# Editing a minibinder against a GatB/YqeY domain-containing protein

The target is a GatB/YqeY domain-containing protein, or possibly one domain of it, from a candidate division Zixibacteria bacterium.

Target sequence: MSLLERINDDLVKALKGGDKAAALTLRGLKSDFKYYQIDKKLESLTDQDVIAVMTTAAKKRRDSIEQFQTGGRADLVAKETRELEIILQYLPPPLTAEELEAAVKEAIAETGAAGPGDMGKVMKVIVPKLQGKADGKVIKDAVMRLLTAR

Starting binder sequence: MSPDEEYRYFEESLNLLGDFIKKYGESPKSRTLMALFRAFIEEPIEEILNRFLSKLEQDTREEQ

This is the structural model for those sequences.
Amino acid sequence: MSLLERINDDLVKALKGGDKAAALTLRGLKSDFKYYQIDKKLESLTDQDVIAVMTTAAKKRRDSIEQFQTGGRADLVAKETRELEIILQYLPPPLTAEELEAAVKEAIAETGAAGPGDMGKVMKVIVPKLQGKADGKVIKDAVMRLLTAR
Amino acid sequence: MSPDEEYRYFEESLNLLGDFIKKYGESPKSRTLMALFRAFIEEPIEEILNRFLSKLEQDTREEQ
Repeated sequence: MSLLERINDDLVKALKGGDKAAALTLRGLKSDFKYYQIDKKLESLTDQDVIAVMTTAAKKRRDSIEQFQTGGRADLVAKETRELEIILQYLPPPLTAEELEAAVKEAIAETGAAGPGDMGKVMKVIVPKLQGKADGKVIKDAVMRLLTAR
Repeated sequence: MSPDEEYRYFEESLNLLGDFIKKYGESPKSRTLMALFRAFIEEPIEEILNRFLSKLEQDTREEQ
């Protein structure tokens, strides 16, 4: 079962169960999928396409949460947090520490990075490769650690 | 409307909007149309009206 098929089935279940928060979130995701499909001129979406769209949607929710926290809007924080939780159910599990380390070592070798001063060029290569699989701060910390360890 | 009818209505509406955006392209107008569509599918008119009435009640109390 494709990720999009799972999302479609879950929307029907949310409507049947009266789960308004889930239905709202999944309808919003499907609107985002349609826009992405049209923008990229695709006849259909792969699981990777769907993951890319949902990764962006999750980032938007995280940014909104930070904004509402700063503004003291706990009610809106709760709403955005619930929507974020629903989106995160579909994203792949994060990389293990071992998988992350291997990816960082590969990126260091690919860029020829020699030390912490080369952080930027390593990050340029690895961040797109690991989108959706690891948080940017976690990636940055791992890159710095491995660059300082020689 | 049953859940199955609600799902089909949403699916058909989204596809029609997509066809419209394909035909006329991305523009300030097509972005506005998508925003209106998302509001329409996310909030029934009754809830929009209720939100407006609640704001009016709040404003009346603050004018004391």

All the structures and outcomes described here were predicted by computation, and none was measured.

1. M34K made for a better predicted binder than the starting design. The starting sequence could not be placed on the target with any confidence, whereas the variant settled with Lys34, in the binder's second helix, against target Tyr35. Lysine can lay its aliphatic stem along an aromatic ring and keep its charge in water, which may suit this spot, although there was no reliable methionine pose for comparison. The variant became the reference, the best design so far, on which the next edit was made.

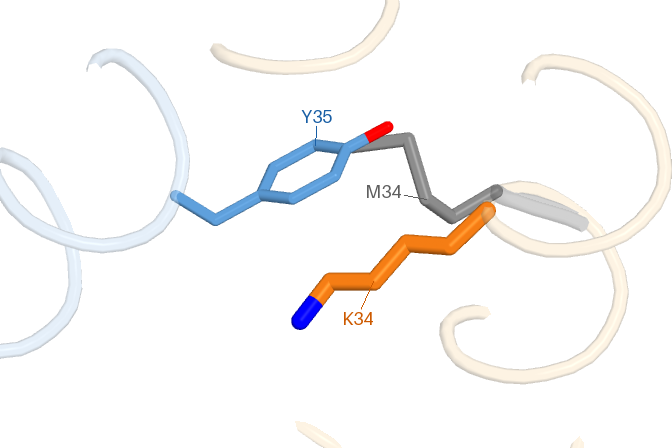
M34K beside target Tyr35, with the old side chain in gray, the new one in orange and target residues in blue. Here and below, any dashes link polar atoms that lie close in one sampled model; the text goes by what most predictions agree on, which may be fewer bonds.

2. With L17A+I48T, the binder was expected to bind more tightly. Leu17, in the first helix, had touched target Tyr35, and alanine gave that up; position 48, in the third helix, made no lasting contact as either residue. Elsewhere, binder Phe37 came to rest on target Ser31 and binder Ile41 on target Gly28, while binder Arg38 lost its salt bridge to target Asp32. This suggests that the second helix found a better seat, though neither edit can be credited alone. Both were carried forward.

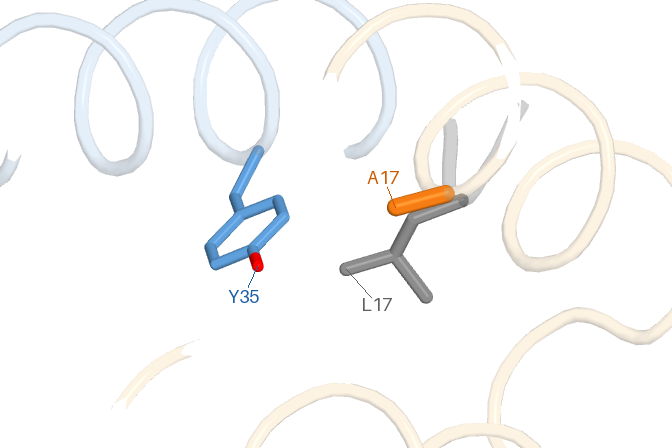
L17A, shown with target Tyr35.

3. D4Y impaired predicted binding by a large margin. Asp4, near the start of the first helix, had formed a salt bridge with target Lys16, and tyrosine found no consistent partner. The likely cost was trading a complementary charge for a bulky ring with nothing to lie against. An aspartate here may also help stabilize the helix's amino end. The reference kept Asp4.

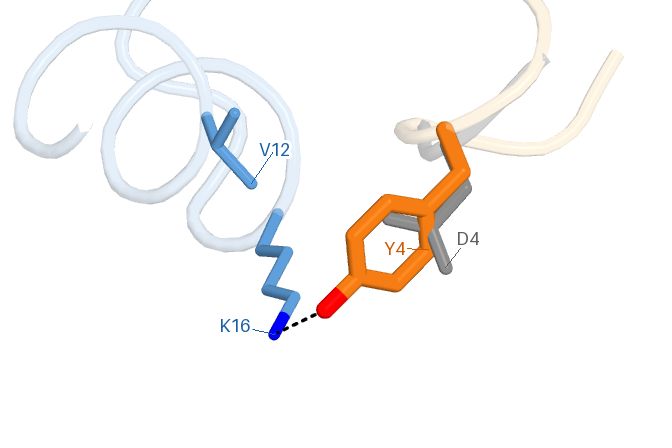
D4Y, shown with target Val12 and Lys16.

4. The predicted effect of P3N on affinity was detrimental. Pro3, in the first helix, had lain against target Leu15 and Lys16, and asparagine held on to Lys16 alone. Binder Tyr7 gained a hydrogen bond to target Lys30, but binder Ile41 came away from target Gly28. Proline's nonpolar ring probably suits Leu15 better than an amide does, and the more distant changes hint at a shift of the whole binder. The edit was dropped.

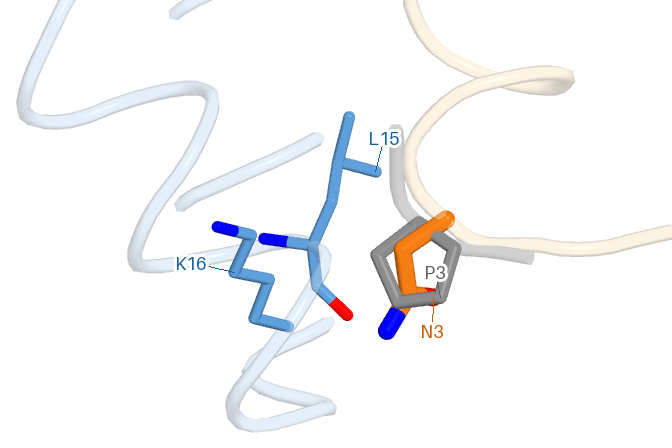
P3N, shown with target Leu15 and Lys16.

5. L14A gave a far worse binder in the prediction. Leu14 had reached from the first helix to target Lys30, Ser31 and Lys34, and with alanine the binder no longer had a well-defined position. Lysines are charged only at their tips, so their stems can make a good bed for a leucine. A methyl group was presumably too small to fill it, and the reference stood.

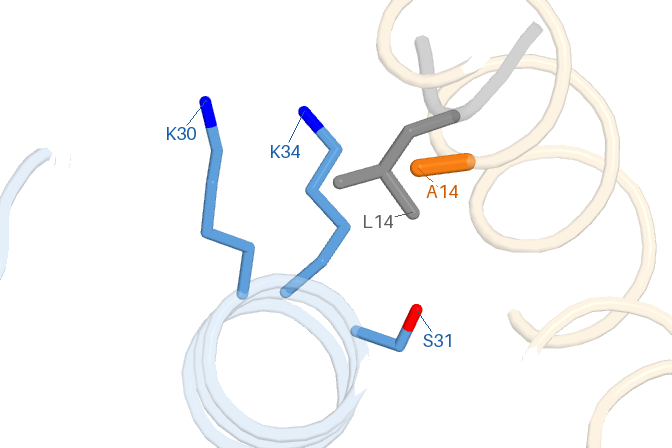
L14A, shown with target Lys30, Ser31 and Lys34.

6. With L14K, the binder was expected to bind far less tightly. Again, the leucine's contacts with target Lys30, Ser31 and Lys34 gave way to an uncertain placement. Lysine has ample length, but it lacks the branched nonpolar end and would bring a positive charge between target lysines. Taken with the alanine result, this suggested that the site needs hydrophobic bulk of the right shape. Leu14 stayed.

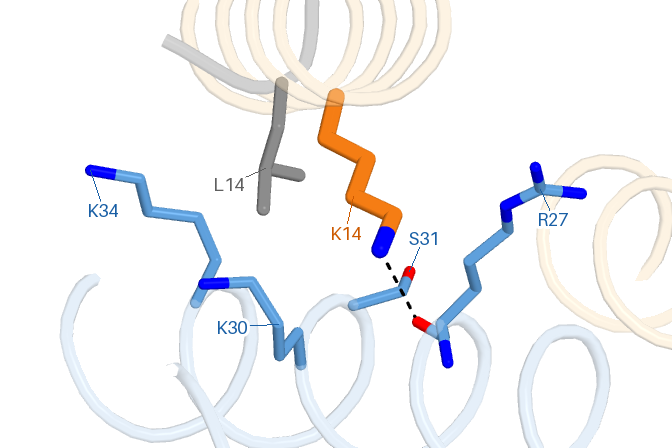
L14K, shown with target Arg27, Lys30, Ser31 and Lys34.

7. F10Y+P44L weakened modelled binding greatly. Phe10, in the first helix, had nestled among target Leu11, Arg27 and Lys30, and Pro44, in a binder loop, had also touched Arg27. The variant could not be docked reliably. A new hydroxyl might have crowded the phenylalanine's site, or losing proline might have loosened the loop, but this step could not separate the two. Neither edit was kept.

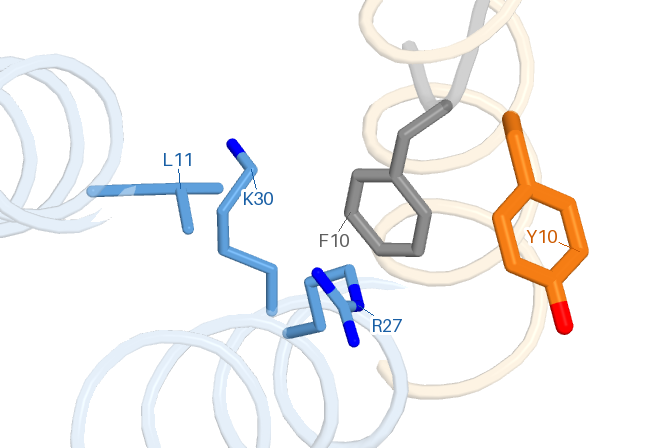
F10Y laid onto the earlier design's pose, with target Leu11, Arg27 and Lys30.

8. For R38F+E42Q, the computed effect on affinity was strongly detrimental. Both positions lie in the second helix, where Arg38 had sat near the similarly charged target Arg61 and Glu42 had leaned on target Leu24. Removing a repulsion might have been expected to help, yet no dependable complex emerged. The old contacts do not explain this well, and either edit could have been responsible. The reference was unchanged.

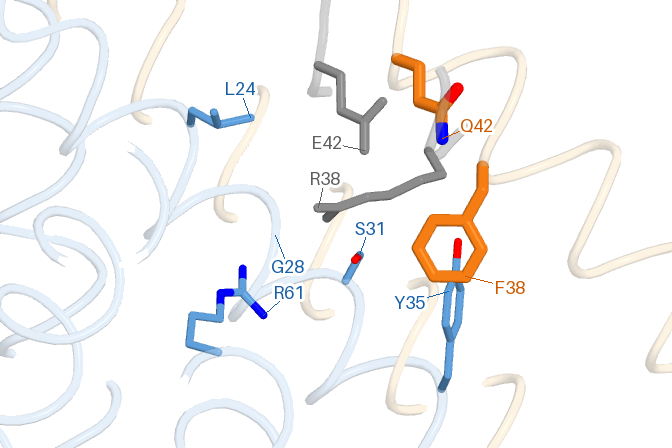
R38F+E42Q laid onto the earlier design's pose, with target Leu24, Gly28, Ser31, Tyr35 and Arg61.

9. E6I+I41E made for a much poorer predicted binder. Glu6, in the first helix, had touched target Leu15. Ile41, in the second, had covered target Arg27 and Gly28 and made a backbone hydrogen bond to Arg27. The variant's position on the target was unresolved. Glycine leaves an exposed patch of helix that a nonpolar side chain covers well, so a carboxylate there is a plausible culprit, but E6I may have contributed too. Both edits were discarded.

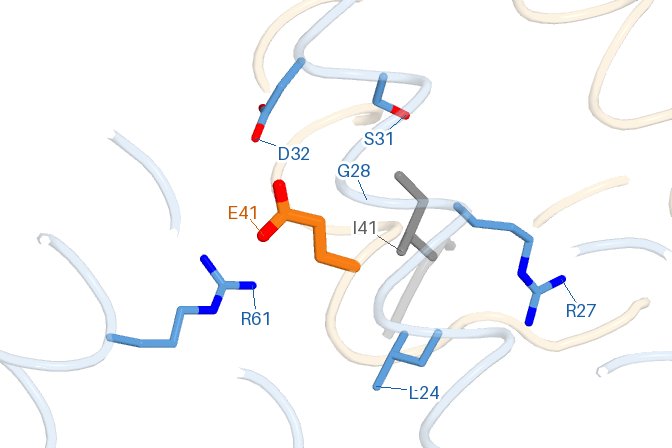
I41E, shown with target Leu24, Arg27, Gly28, Ser31, Asp32 and Arg61.

10. With F10E, binding was predicted to be far weaker. Glutamate might in principle have paired with target Arg27 or Lys30, but the binder lost its defined placement. The phenyl ring had lain against those residues and target Leu11, and I infer that its flat nonpolar surface mattered more than a matching charge. The reference retained Phe10.

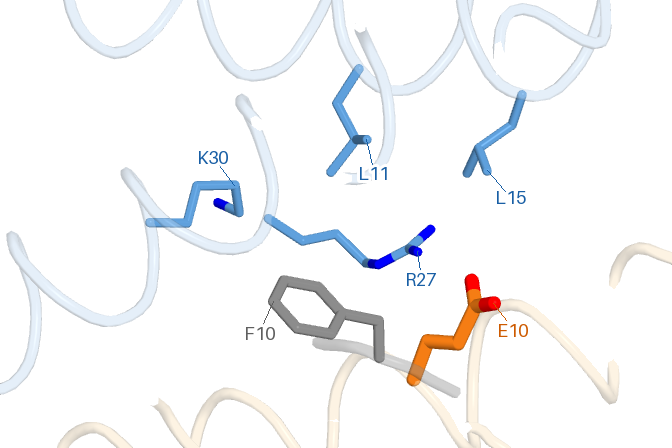
F10E laid onto the earlier design's pose, with target Leu11, Leu15, Arg27 and Lys30.

11. E6Q improved predicted binding by a large margin. Position 6 rested against target Leu15 both before and after, so the contacts alone do not account for the gain. Glutamine keeps nearly the shape of glutamate without the charge, which may make it cheaper to shield from water beside a leucine. It might also ease repulsion within this acidic stretch of the binder. This variant became the new reference.

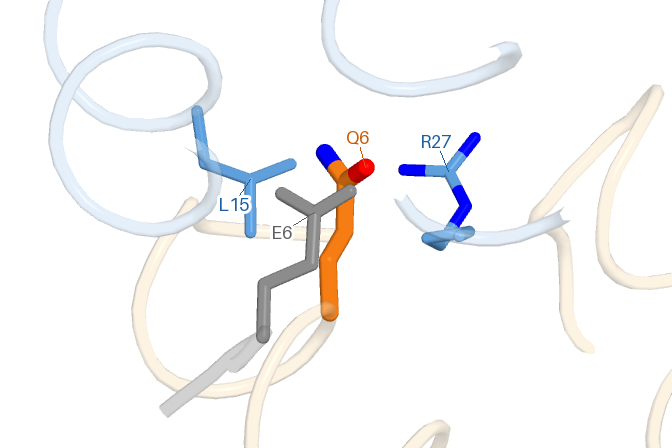
E6Q, shown with target Leu15 and Arg27.

12. E11D had essentially no predicted effect on affinity. Glu11, in the first helix, had made a salt bridge with target Lys30, and the shorter aspartate only grazed that lysine. The ion pair therefore seemed to contribute little, as often happens when water competes for both charges. With nothing gained, the reference kept Glu11.

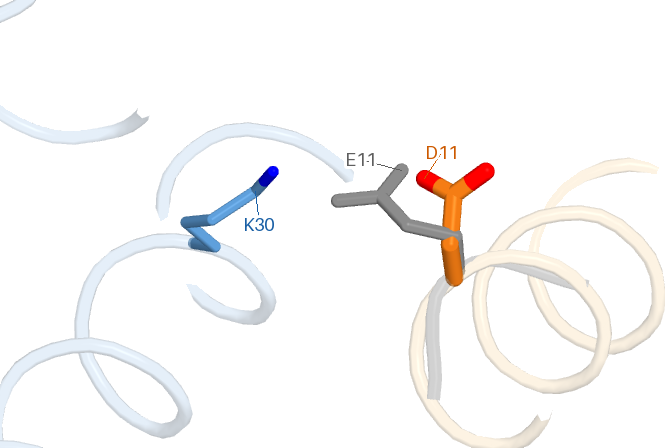
E11D, shown with target Lys30.

13. E11Q left the binder about as good as the reference in the prediction. Glutamine still reached target Lys30, with a hydrogen bond in place of the salt bridge. Since both shortening the side chain and neutralizing it were tolerated, position 11 appeared to need neither its full reach nor its charge. The edit was not carried forward.

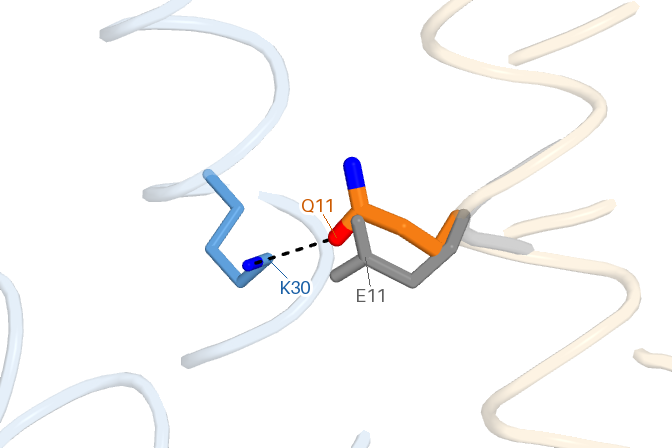
E11Q, shown with target Lys30.

14. With L14N, the binder was expected to bind much more weakly. In the current reference, Leu14 touched target Tyr35 as well as Lys30, Ser31 and Lys34, and asparagine left no trustworthy model of the complex. Its side chain branches much as leucine's does, but is polar and somewhat smaller. Alanine, lysine and asparagine together pointed to a need for both bulk and nonpolar character, and Leu14 remained.

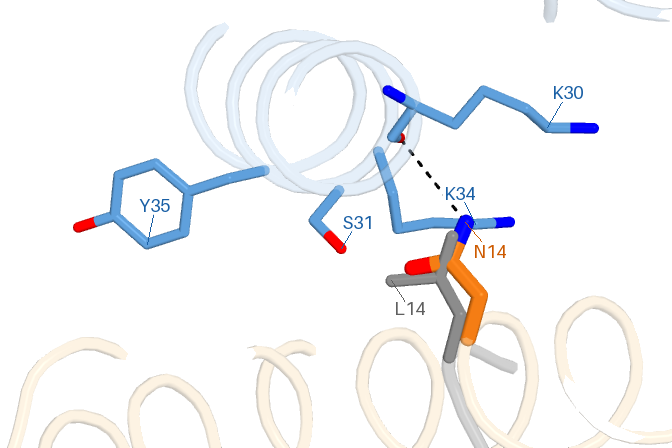
L14N, shown with target Lys30, Ser31, Lys34 and Tyr35.

15. F10Y, this time alone, severely impaired modelled binding. Phe10 had still been seated among target Leu11, Arg27 and Lys30, and adding a hydroxyl was enough to leave the binder's position in doubt. The site probably has little room for a polar group at the ring's tip, consistent with its rejection of glutamate. F10Y could thus have accounted for step 7, although that does not show P44L to be harmless. The reference stood.

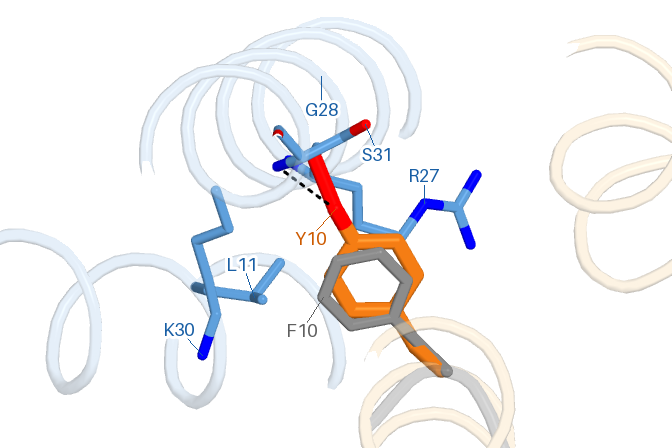
F10Y, shown with target Leu11, Arg27, Gly28, Lys30 and Ser31.

16. The predicted effect of Y7S+F37A on affinity was strongly detrimental. Tyr7, in the first helix, had covered the hydrophobic patch of target Leu11, Val12 and Leu15, while Phe37, in the second, had rested on target Ser31. With both rings gone, no convincing binding mode remained. The small replacements presumably left too little surface to bury, though the loss cannot be apportioned between them. Neither was adopted.

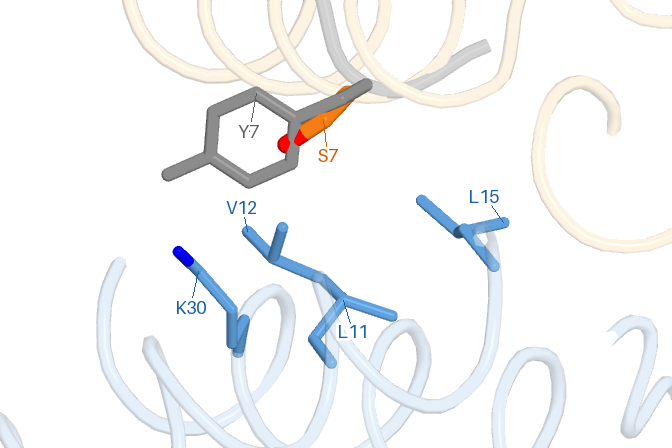
Y7S, shown with target Leu11, Val12, Leu15 and Lys30.

The best design overall was the one from step 11, carrying E6Q+L17A+M34K+I48T. It was predicted to bind far better than the starting design, with a confidently modelled interface.

Final binder sequence: MSPDEQYRYFEESLNLAGDFIKKYGESPKSRTLKALFRAFIEEPIEETLNRFLSKLEQDTREEQ

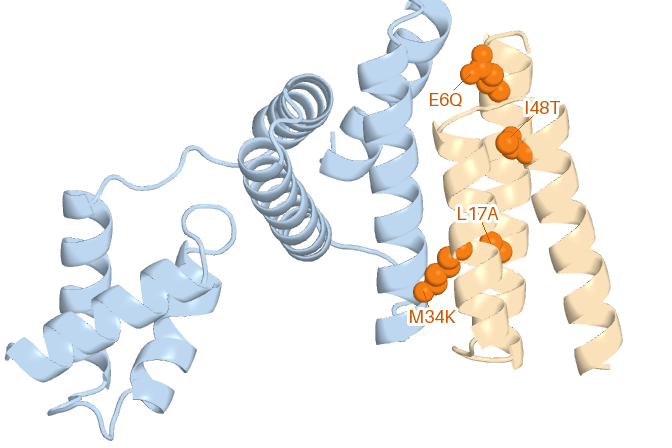
The whole final complex, with the target in pale blue, the binder in pale orange and the side chains that differ from the start as orange spheres.

The predictions favor a binder that lays nonpolar side chains across the target's helices, including the stems of its lysines and arginines. The clearest requirements are in the binder's first helix: phenylalanine at 10, against target Leu11, Arg27 and Lys30, and leucine at 14, against target Lys30, Ser31, Lys34 and Tyr35. Near target Leu15, they favor proline at 3 and neutral glutamine at 6. Aspartate is preferred to tyrosine at 4, although its salt bridge to target Lys16 was not among the final design's contacts. Position 11 accepts glutamate, aspartate or glutamine.

In the second helix, the models favor lysine over methionine at 34, beside target Tyr35. Binder Tyr7, Phe37 and Ile41 look worth preserving as large, mostly nonpolar contacts, but they were only edited in pairs, so their individual weight is uncertain. The same caution applies to keeping Arg38, Glu42 and Pro44, and to the benefit of Ala17 and Thr48.

The predictions argue against shrinking Leu14, against adding polarity or charge at 10 or 14, and against removing the rings at 7 and 37 together. On this lysine- and arginine-rich surface, they favor preserving close nonpolar fit over trading it for a possible charge pair.